Researcher: The target is a bacterial SnoaL-like domain-containing protein: MDIKAYWQAVLRQDTPAIREYFWEDAYICWHNTDERFTVEEFIRANCEYPGQWDGEVKRLVQDGDQIAVAVRVWTEDGASSFHAVSFLTVRQGKICAIDEYWGEDGEPPQWRKEKQIGTPIGAGYGDEK

The starting antibody Fv, numbered sequentially along each chain, is: VH: QVQLQESGPGLVKPSETLSLTCTVSGFSVSDYDLHWVRQAPGKGLEWLGVIDLLGNTEYNTPFTSRLTISVDTSKNQFSLKLSSVTAADTAVYYCARSRLSYLDHWGQGTLVTVSS VL: EIVLTQSPDFQSVTPKEKVTITCRASQSVSSASHWYQQKPDQSPKLLIKHADRLHSGIPSRFSGSGSGTDFTLTINSLEAEDAATYYCQQGYNNPWTFGQGTKLEIK

Predicted complex (target, then binder):
Amino acid sequence: MDIKAYWQAVLRQDTPAIREYFWEDAYICWHNTDERFTVEEFIRANCEYPGQWDGEVKRLVQDGDQIAVAVRVWTEDGASSFHAVSFLTVRQGKICAIDEYWGEDGEPPQWRKEKQIGTPIGAGYGDEK
Amino acid sequence: QVQLQESGPGLVKPSETLSLTCTVSGFSVSDYDLHWVRQAPGKGLEWLGVIDLLGNTEYNTPFTSRLTISVDTSKNQFSLKLSSVTAADTAVYYCARSRLSYLDHWGQGTLVTVSS
Amino acid sequence: EIVLTQSPDFQSVTPKEKVTITCRASQSVSSASHWYQQKPDQSPKLLIKHADRLHSGIPSRFSGSGSGTDFTLTINSLEAEDAATYYCQQGYNNPWTFGQGTKLEIK
Repeated sequence: MDIKAYWQAVLRQDTPAIREYFWEDAYICWHNTDERFTVEEFIRANCEYPGQWDGEVKRLVQDGDQIAVAVRVWTEDGASSFHAVSFLTVRQGKICAIDEYWGEDGEPPQWRKEKQIGTPIGAGYGDEK
Repeated sequence: QVQLQESGPGLVKPSETLSLTCTVSGFSVSDYDLHWVRQAPGKGLEWLGVIDLLGNTEYNTPFTSRLTISVDTSKNQFSLKLSSVTAADTAVYYCARSRLSYLDHWGQGTLVTVSS
Repeated sequence: EIVLTQSPDFQSVTPKEKVTITCRASQSVSSASHWYQQKPDQSPKLLIKHADRLHSGIPSRFSGSGSGTDFTLTINSLEAEDAATYYCQQGYNNPWTFGQGTKLEIK
């Protein structure tokens, strides 16, 4: 299974392409909002969401039929930016389960900034948009 | 700032191996798919291959037997080796990084001439 | 392998005119078609991504359109600095491929 092609289809909100990656009885869970979707519900949740989306795979780990992927996604106008981690269970080249965790990108909370805890991840690289 | 810079010998003898290194700054080589593209003098762009986040490589069909792309995460570099070169391999060689389907940053290019 | 065919190969154009360059793919690439500008002795520069999305920092006189197999780059009031060679590229399938290029010159 080509995880980058899957994410391209998701970000383009390409309903027919997305559907082809899943077994009919697959399920998708968004744990940050406590939601479980059928494939058709997931397609609606993704493809009816507003905005023109782009993204990049930040990390990929594959072990047999399990895939863990971290992505960063954003709208072209810069109004929204997220990181997500997906755990995919694959059977015979198609997805049968996804457990996914979304976090909106933002500033550190004020209490950590005031205490000077941590430094920017991109310090020295300057790559994050 | 994101920067990519090609380095290596500008002159290579026929039948030998062309070897180039791309040094990057502003991002980690382990976070992006990394590509080589070349352009013969007066000609168009030709995609050579890619090394992905897992270290898997894909090479354009004419180069599958001669091309090796590798990464050195400790030096934040990736490399190209093209064996058994001929005059037809004379070109400007670019390193580049990709998002999902497009090349968003390119090196400045380095001319490699294959001549006896 | 997906072949990208550009038209025209060469065009001599007058400043402030509208310029249209086309790219046709031998099979569908969905919206994974992109445009690059290359000035003499420079590396290519991304102009348009995902067929119709202007890359950051690119002047708004550039625009793109298309999906599937037929793509168009438009320059809506050409400036002298736009004299360059333009390439389309697909990243839908490996191997990635480029069109043969379109050279624009100023009259």

Modeller: All structures and changes in binding here are predictions, not measurements.

Researcher: Heavy-chain Ser101 only grazes the target's Gln8. Does S101T reduce affinity?

Modeller: No, predicted affinity increases, and this design becomes the running best. Threonine's extra methyl group probably improves the fit of CDR-H3 against the target helix, where it now packs against Gln8. Light-chain Ser31 and His50 also gain contacts with that glutamine.

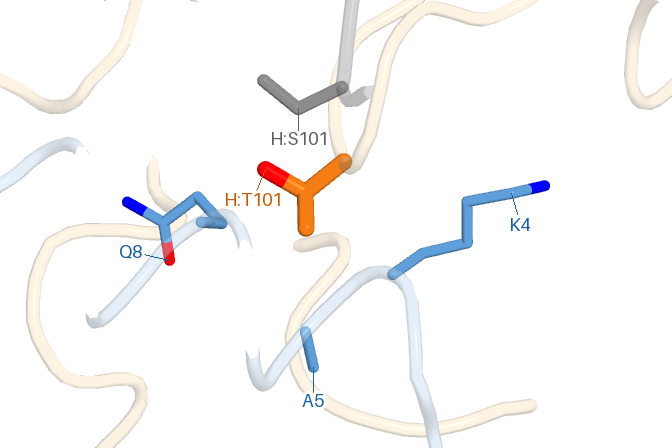
Heavy-chain S101T, with the old side chain gray, the new one orange, and target Lys4, Ala5 and Gln8 blue. Throughout, dashed lines are the polar contacts of just the one model drawn; the text counts only contacts that most of the models share.

Researcher: Heavy-chain Leu53 rests on target Val57, and heavy-chain Leu100 on target Lys4 and Gly55. Is L53R with L100N a downgrade from the running best?

Modeller: Yes, a large predicted downgrade, with no reliable placement on the target. Losing two hydrophobic contacts may be the cause, but the changes cannot be judged separately.

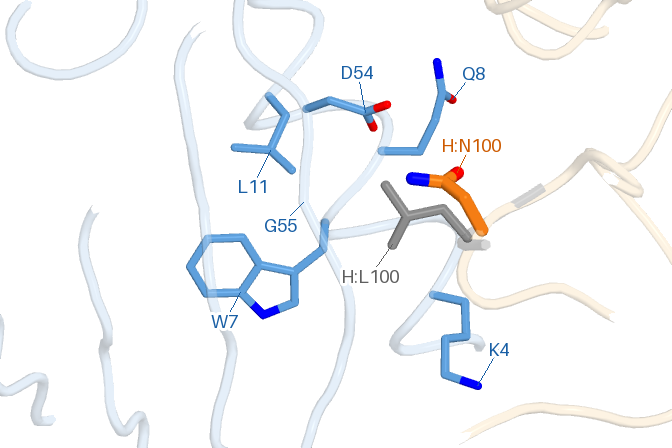
Heavy-chain L100N, overlaid on the earlier design's pose, near target Lys4, Trp7 and Gly55.

Researcher: Light-chain Ser31, in CDR-L1, hydrogen-bonds to target Gln8 and lies against Arg12. How would you categorise S31D?

Modeller: Strongly affinity-reducing, by prediction. No dependable binding arrangement emerges. Aspartate might seem suited to the target's Arg12, but it cannot donate a hydrogen bond as serine's hydroxyl can, and target Asp14 may repel it.

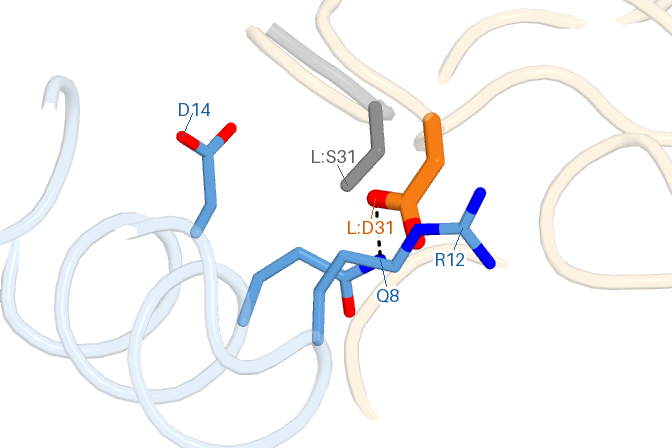
Light-chain S31D beside target Gln8, Arg12 and Asp14.

Researcher: Next door, light-chain Ser30 hydrogen-bonds to target Asp14. Does S30T strengthen or weaken the complex?

Modeller: It strengthens the modelled complex and joins heavy-chain S101T in the running best. Threonine trades that bond for packing against target Ala17, a small nonpolar helix residue that plausibly suits its methyl group. A new salt bridge from heavy-chain Arg97 to target Glu128 may also help.

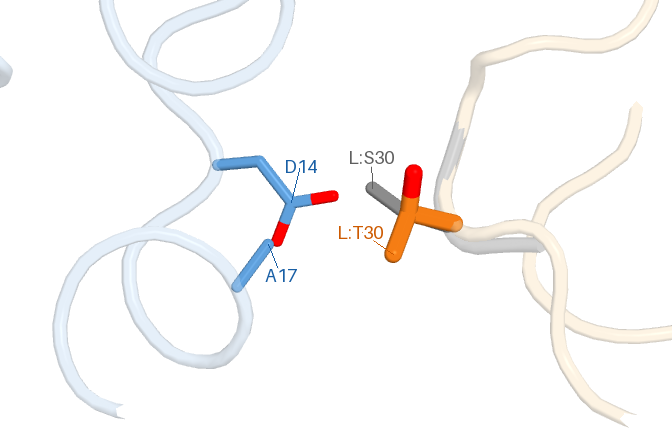
Light-chain S30T with target Asp14 and Ala17.

Researcher: Heavy-chain Arg99, in CDR-H3, lies against target Glu56 and Trp74 and forms salt bridges with Glu56 and Glu128. How would R99D change the interaction?

Modeller: It is expected to weaken it greatly, leaving the antibody's position uncertain. A short acidic side chain probably turns attraction to those glutamates into repulsion, while giving up arginine's long packing surface.

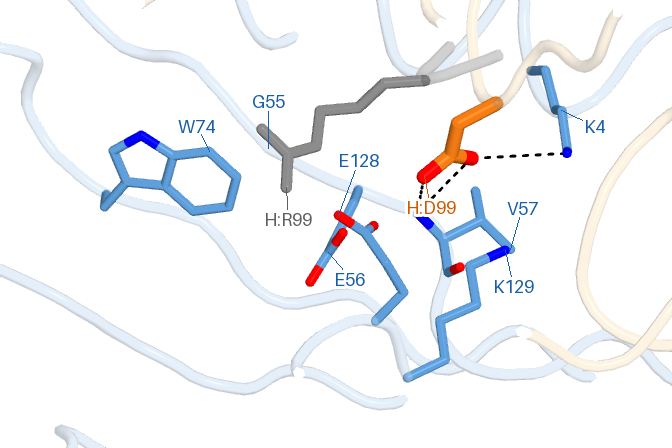
Heavy-chain R99D among target Glu56, Trp74 and Glu128.

Researcher: Light-chain Arg53, in CDR-L2, touches target Gln52, hydrogen-bonds to the backbone of Trp53, and sits near the like-charged Arg12. Does R53K reduce affinity?

Modeller: Yes, predicted affinity falls sharply. Lysine hydrogen-bonds to target Gln52 but loses the bond to the Trp53 backbone, and it stays close to Arg12. It seems to keep the cost of the positive charge without the reach and bonding geometry of arginine.

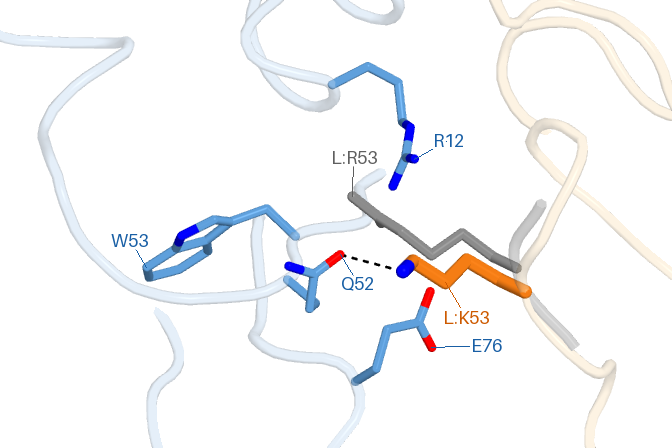
Light-chain R53K near target Arg12, Gln52 and Trp53.

Researcher: Heavy-chain Leu100 sits against target Gly55, while light-chain Ser31 hydrogen-bonds to target Gln8 and touches Arg12. Should heavy-chain L100Q with light-chain S31N count as a downgrade?

Modeller: Yes, a severe one in the prediction, which offers no trustworthy complex. Glutamine may be too polar for the leucine's site, or asparagine too large for the serine's. Either or both could be responsible.

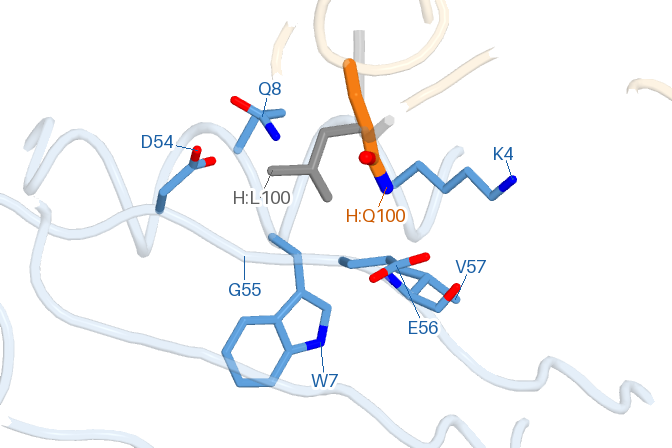
Heavy-chain L100Q with target Trp7, Gln8 and Gly55.

Researcher: Heavy-chain Phe27, in CDR-H1, just brushes target Tyr125, and heavy-chain Leu100 still meets target Gly55. Is F27V with L100N affinity-enhancing, reducing or neutral?

Modeller: Strongly affinity-reducing, as computed, and the binding geometry is unresolved. Every design with a polar residue at heavy-chain position 100 has fared badly, which suggests the leucine matters. Each carries a second change, though, and here F27V could disturb its own loop.

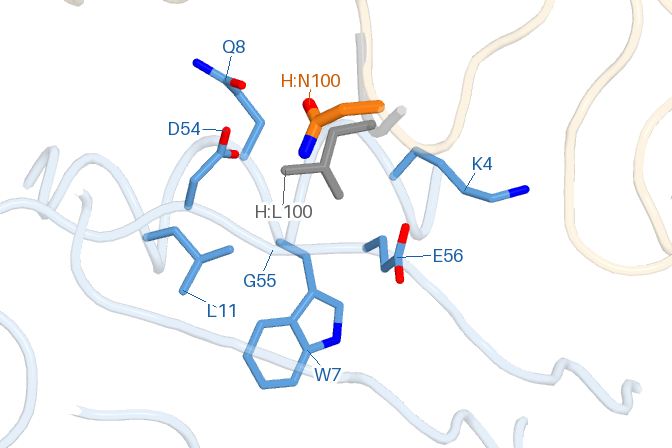
Heavy-chain L100N, superimposed on the earlier design's pose, beside target Gln8, Leu11 and Gly55.

Researcher: Back at light-chain Arg53, which touches target Gln52 and bonds to the Trp53 backbone, does R53Q strengthen or weaken the complex?

Modeller: It weakens the predicted complex, though less than lysine does. Glutamine keeps the backbone bond and rests against target Glu76, which may soften the loss. Removing the positive charge near target Arg12 brings no net benefit, perhaps because light-chain Ser31 loses its packing with that residue and light-chain His50 loses its backbone bond to it.

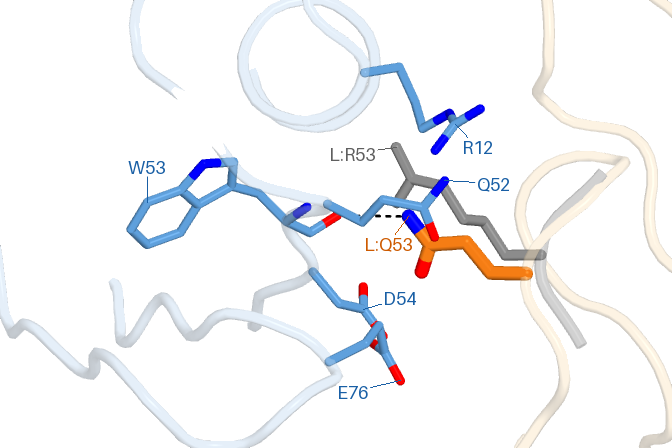
Light-chain R53Q among target Arg12, Trp53 and Glu76.

Researcher: Light-chain Ala32, in CDR-L1, touches target Gln8. How would A32L change the interaction?

Modeller: Predicted binding stays about the same, so the running best keeps alanine. Leucine reaches target Ala5 as well as Gln8, but light-chain Ser31 gives up its hydrogen bonds to target Gln8 and bonds to Asp14 instead. The gains and losses appear to cancel.

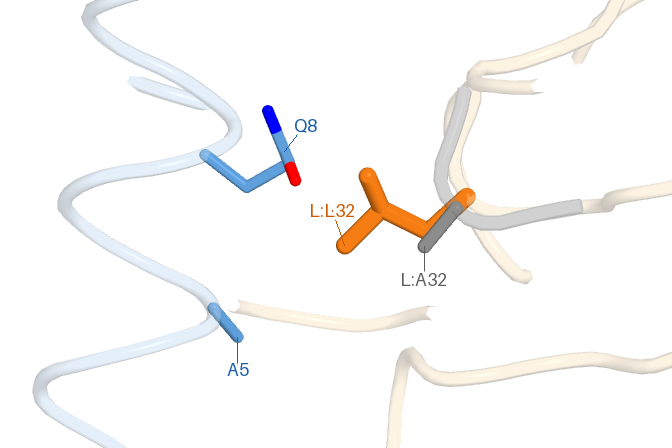
Light-chain A32L beside target Ala5 and Gln8.

Researcher: Heavy-chain Asp31, in CDR-H1, has only glancing contact with target Val57, and heavy-chain Leu54, in CDR-H2, leans on target Leu60. Does D31K with L54N reduce affinity?

Modeller: No, predicted affinity rises greatly, and both changes enter the running best. The asparagine hydrogen-bonds to the backbone of target Leu60, in a strand, which leucine's side chain cannot do. The lysine still hardly meets the target, so its contacts explain little, although its charge might suit this acidic protein. Neither change can take the credit alone.

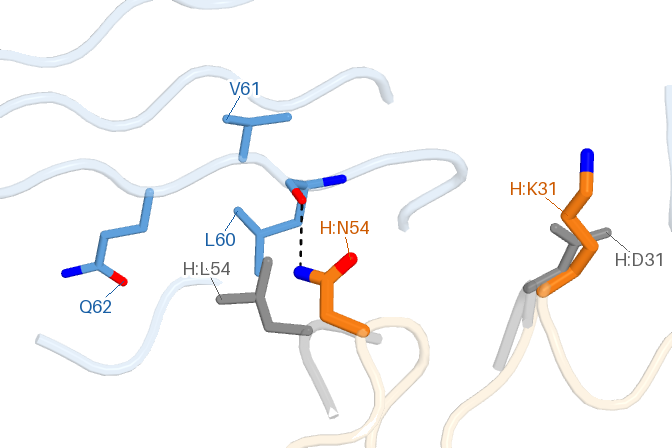
Heavy-chain L54N and D31K, shown with target Leu60, Val61 and Gln62.

Researcher: Light-chain Arg53 now lies against both Arg12 and Gln52 of the target and keeps its bond to the Trp53 backbone. Is R53F a downgrade from the running best?

Modeller: Yes, a major predicted downgrade, with no convincing bound arrangement. Phenylalanine's ring cannot supply that hydrogen bond and probably fits poorly in such polar surroundings.

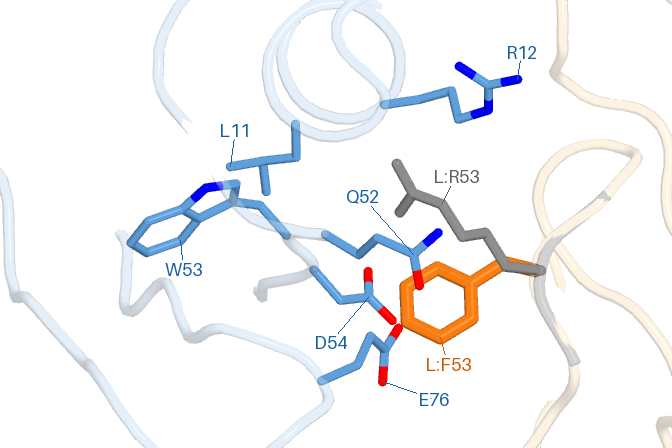
Light-chain R53F, overlaid on the earlier design's pose, near target Arg12, Gln52 and Trp53.

Researcher: Heavy-chain Leu100 now nestles against target Gln8 and Gly55. Which category does L100F fall into?

Modeller: It is predicted to be strongly affinity-reducing, and the antibody cannot be placed with confidence. This design tests the position alone and suggests that being hydrophobic is not enough. The space between the target's helix and strand may be too tight for a rigid ring.

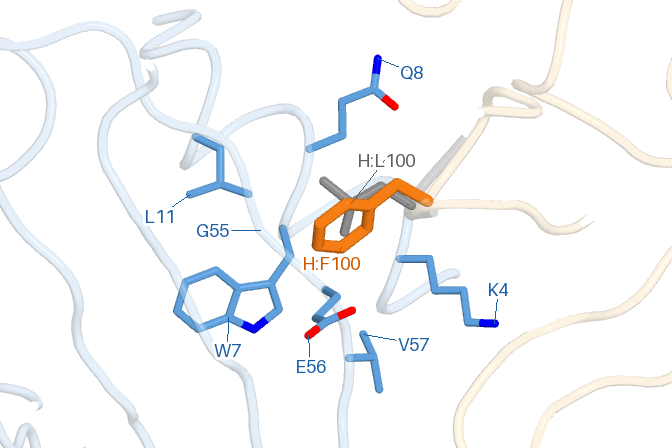
Heavy-chain L100F among target Trp7, Gln8 and Gly55.

Researcher: Given light-chain Arg53's contacts with target Arg12, Gln52 and the Trp53 backbone, does R53W strengthen or weaken the complex?

Modeller: It greatly weakens the modelled complex. The antibody shifts to a different pose, with the tryptophan against target Tyr27 and Arg36, and heavy-chain Tyr32 and Arg99 lose contacts with target Glu56. The bulky ring probably cannot be accommodated at the original site.

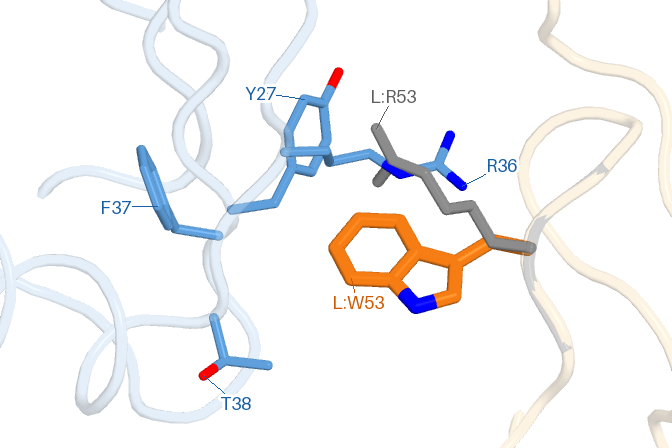
Light-chain R53W, with the old binder laid onto the new pose, beside target Tyr27 and Arg36.

Researcher: Which design is best overall?

Modeller: The one carrying heavy-chain D31K, L54N and S101T with light-chain S30T. It is predicted to bind far better than the starting design, through a confidently modelled interface.

Its sequence is: VH: QVQLQESGPGLVKPSETLSLTCTVSGFSVSKYDLHWVRQAPGKGLEWLGVIDLNGNTEYNTPFTSRLTISVDTSKNQFSLKLSSVTAADTAVYYCARSRLTYLDHWGQGTLVTVSS VL: EIVLTQSPDFQSVTPKEKVTITCRASQSVTSASHWYQQKPDQSPKLLIKHADRLHSGIPSRFSGSGSGTDFTLTINSLEAEDAATYYCQQGYNNPWTFGQGTKLEIK

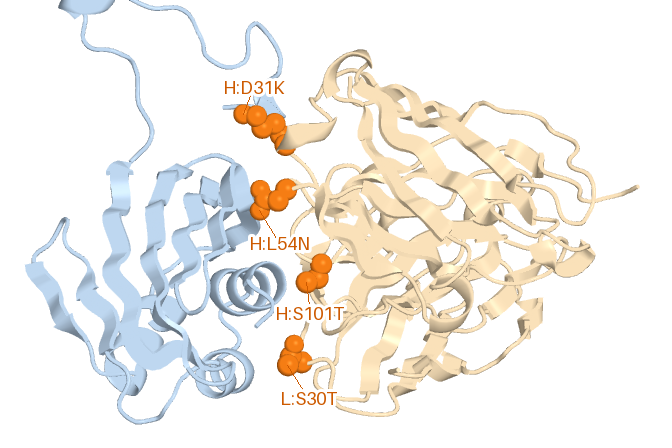
The whole final complex, with the target pale blue, the binder pale orange, and side chains that differ from the start as orange spheres.

Researcher: What does this target want from a binder?

Modeller: The predictions favor a CDR-H3 that spans the target's helix around Gln8 and its strand around Gly55. On the heavy chain, that means arginine at 99 for target Glu56 and Trp74, leucine at 100 for target Gln8 and Gly55, and threonine at 101 for target Ala5 and Gln8. Heavy-chain Asn54, bonding to the target's Leu60 backbone, is favored together with heavy-chain Lys31.

On the light chain, they favor threonine at 30 against target Ala17, serine at 31 to hydrogen-bond with target Gln8 and Asp14, and arginine at 53 to reach the target's Trp53 backbone. Other polar contacts appear to support this core, though no design tests them. Heavy-chain Asp33 pairs with target Lys4, heavy-chain Tyr32 and Tyr102 bond to target Glu56 and Asp54 respectively, and light-chain Lys49 and His50 also engage target Asp54.

The predictions argue against aspartate at heavy-chain 99 or light-chain 31, and against phenylalanine at heavy-chain 100, where polar amides also look unfavorable on less direct evidence. Extra bulk at light-chain 32 brings no expected gain. Every replacement tried for light-chain Arg53 lowers predicted affinity, even lysine, so matching charge is no substitute for matching shape and hydrogen bonds.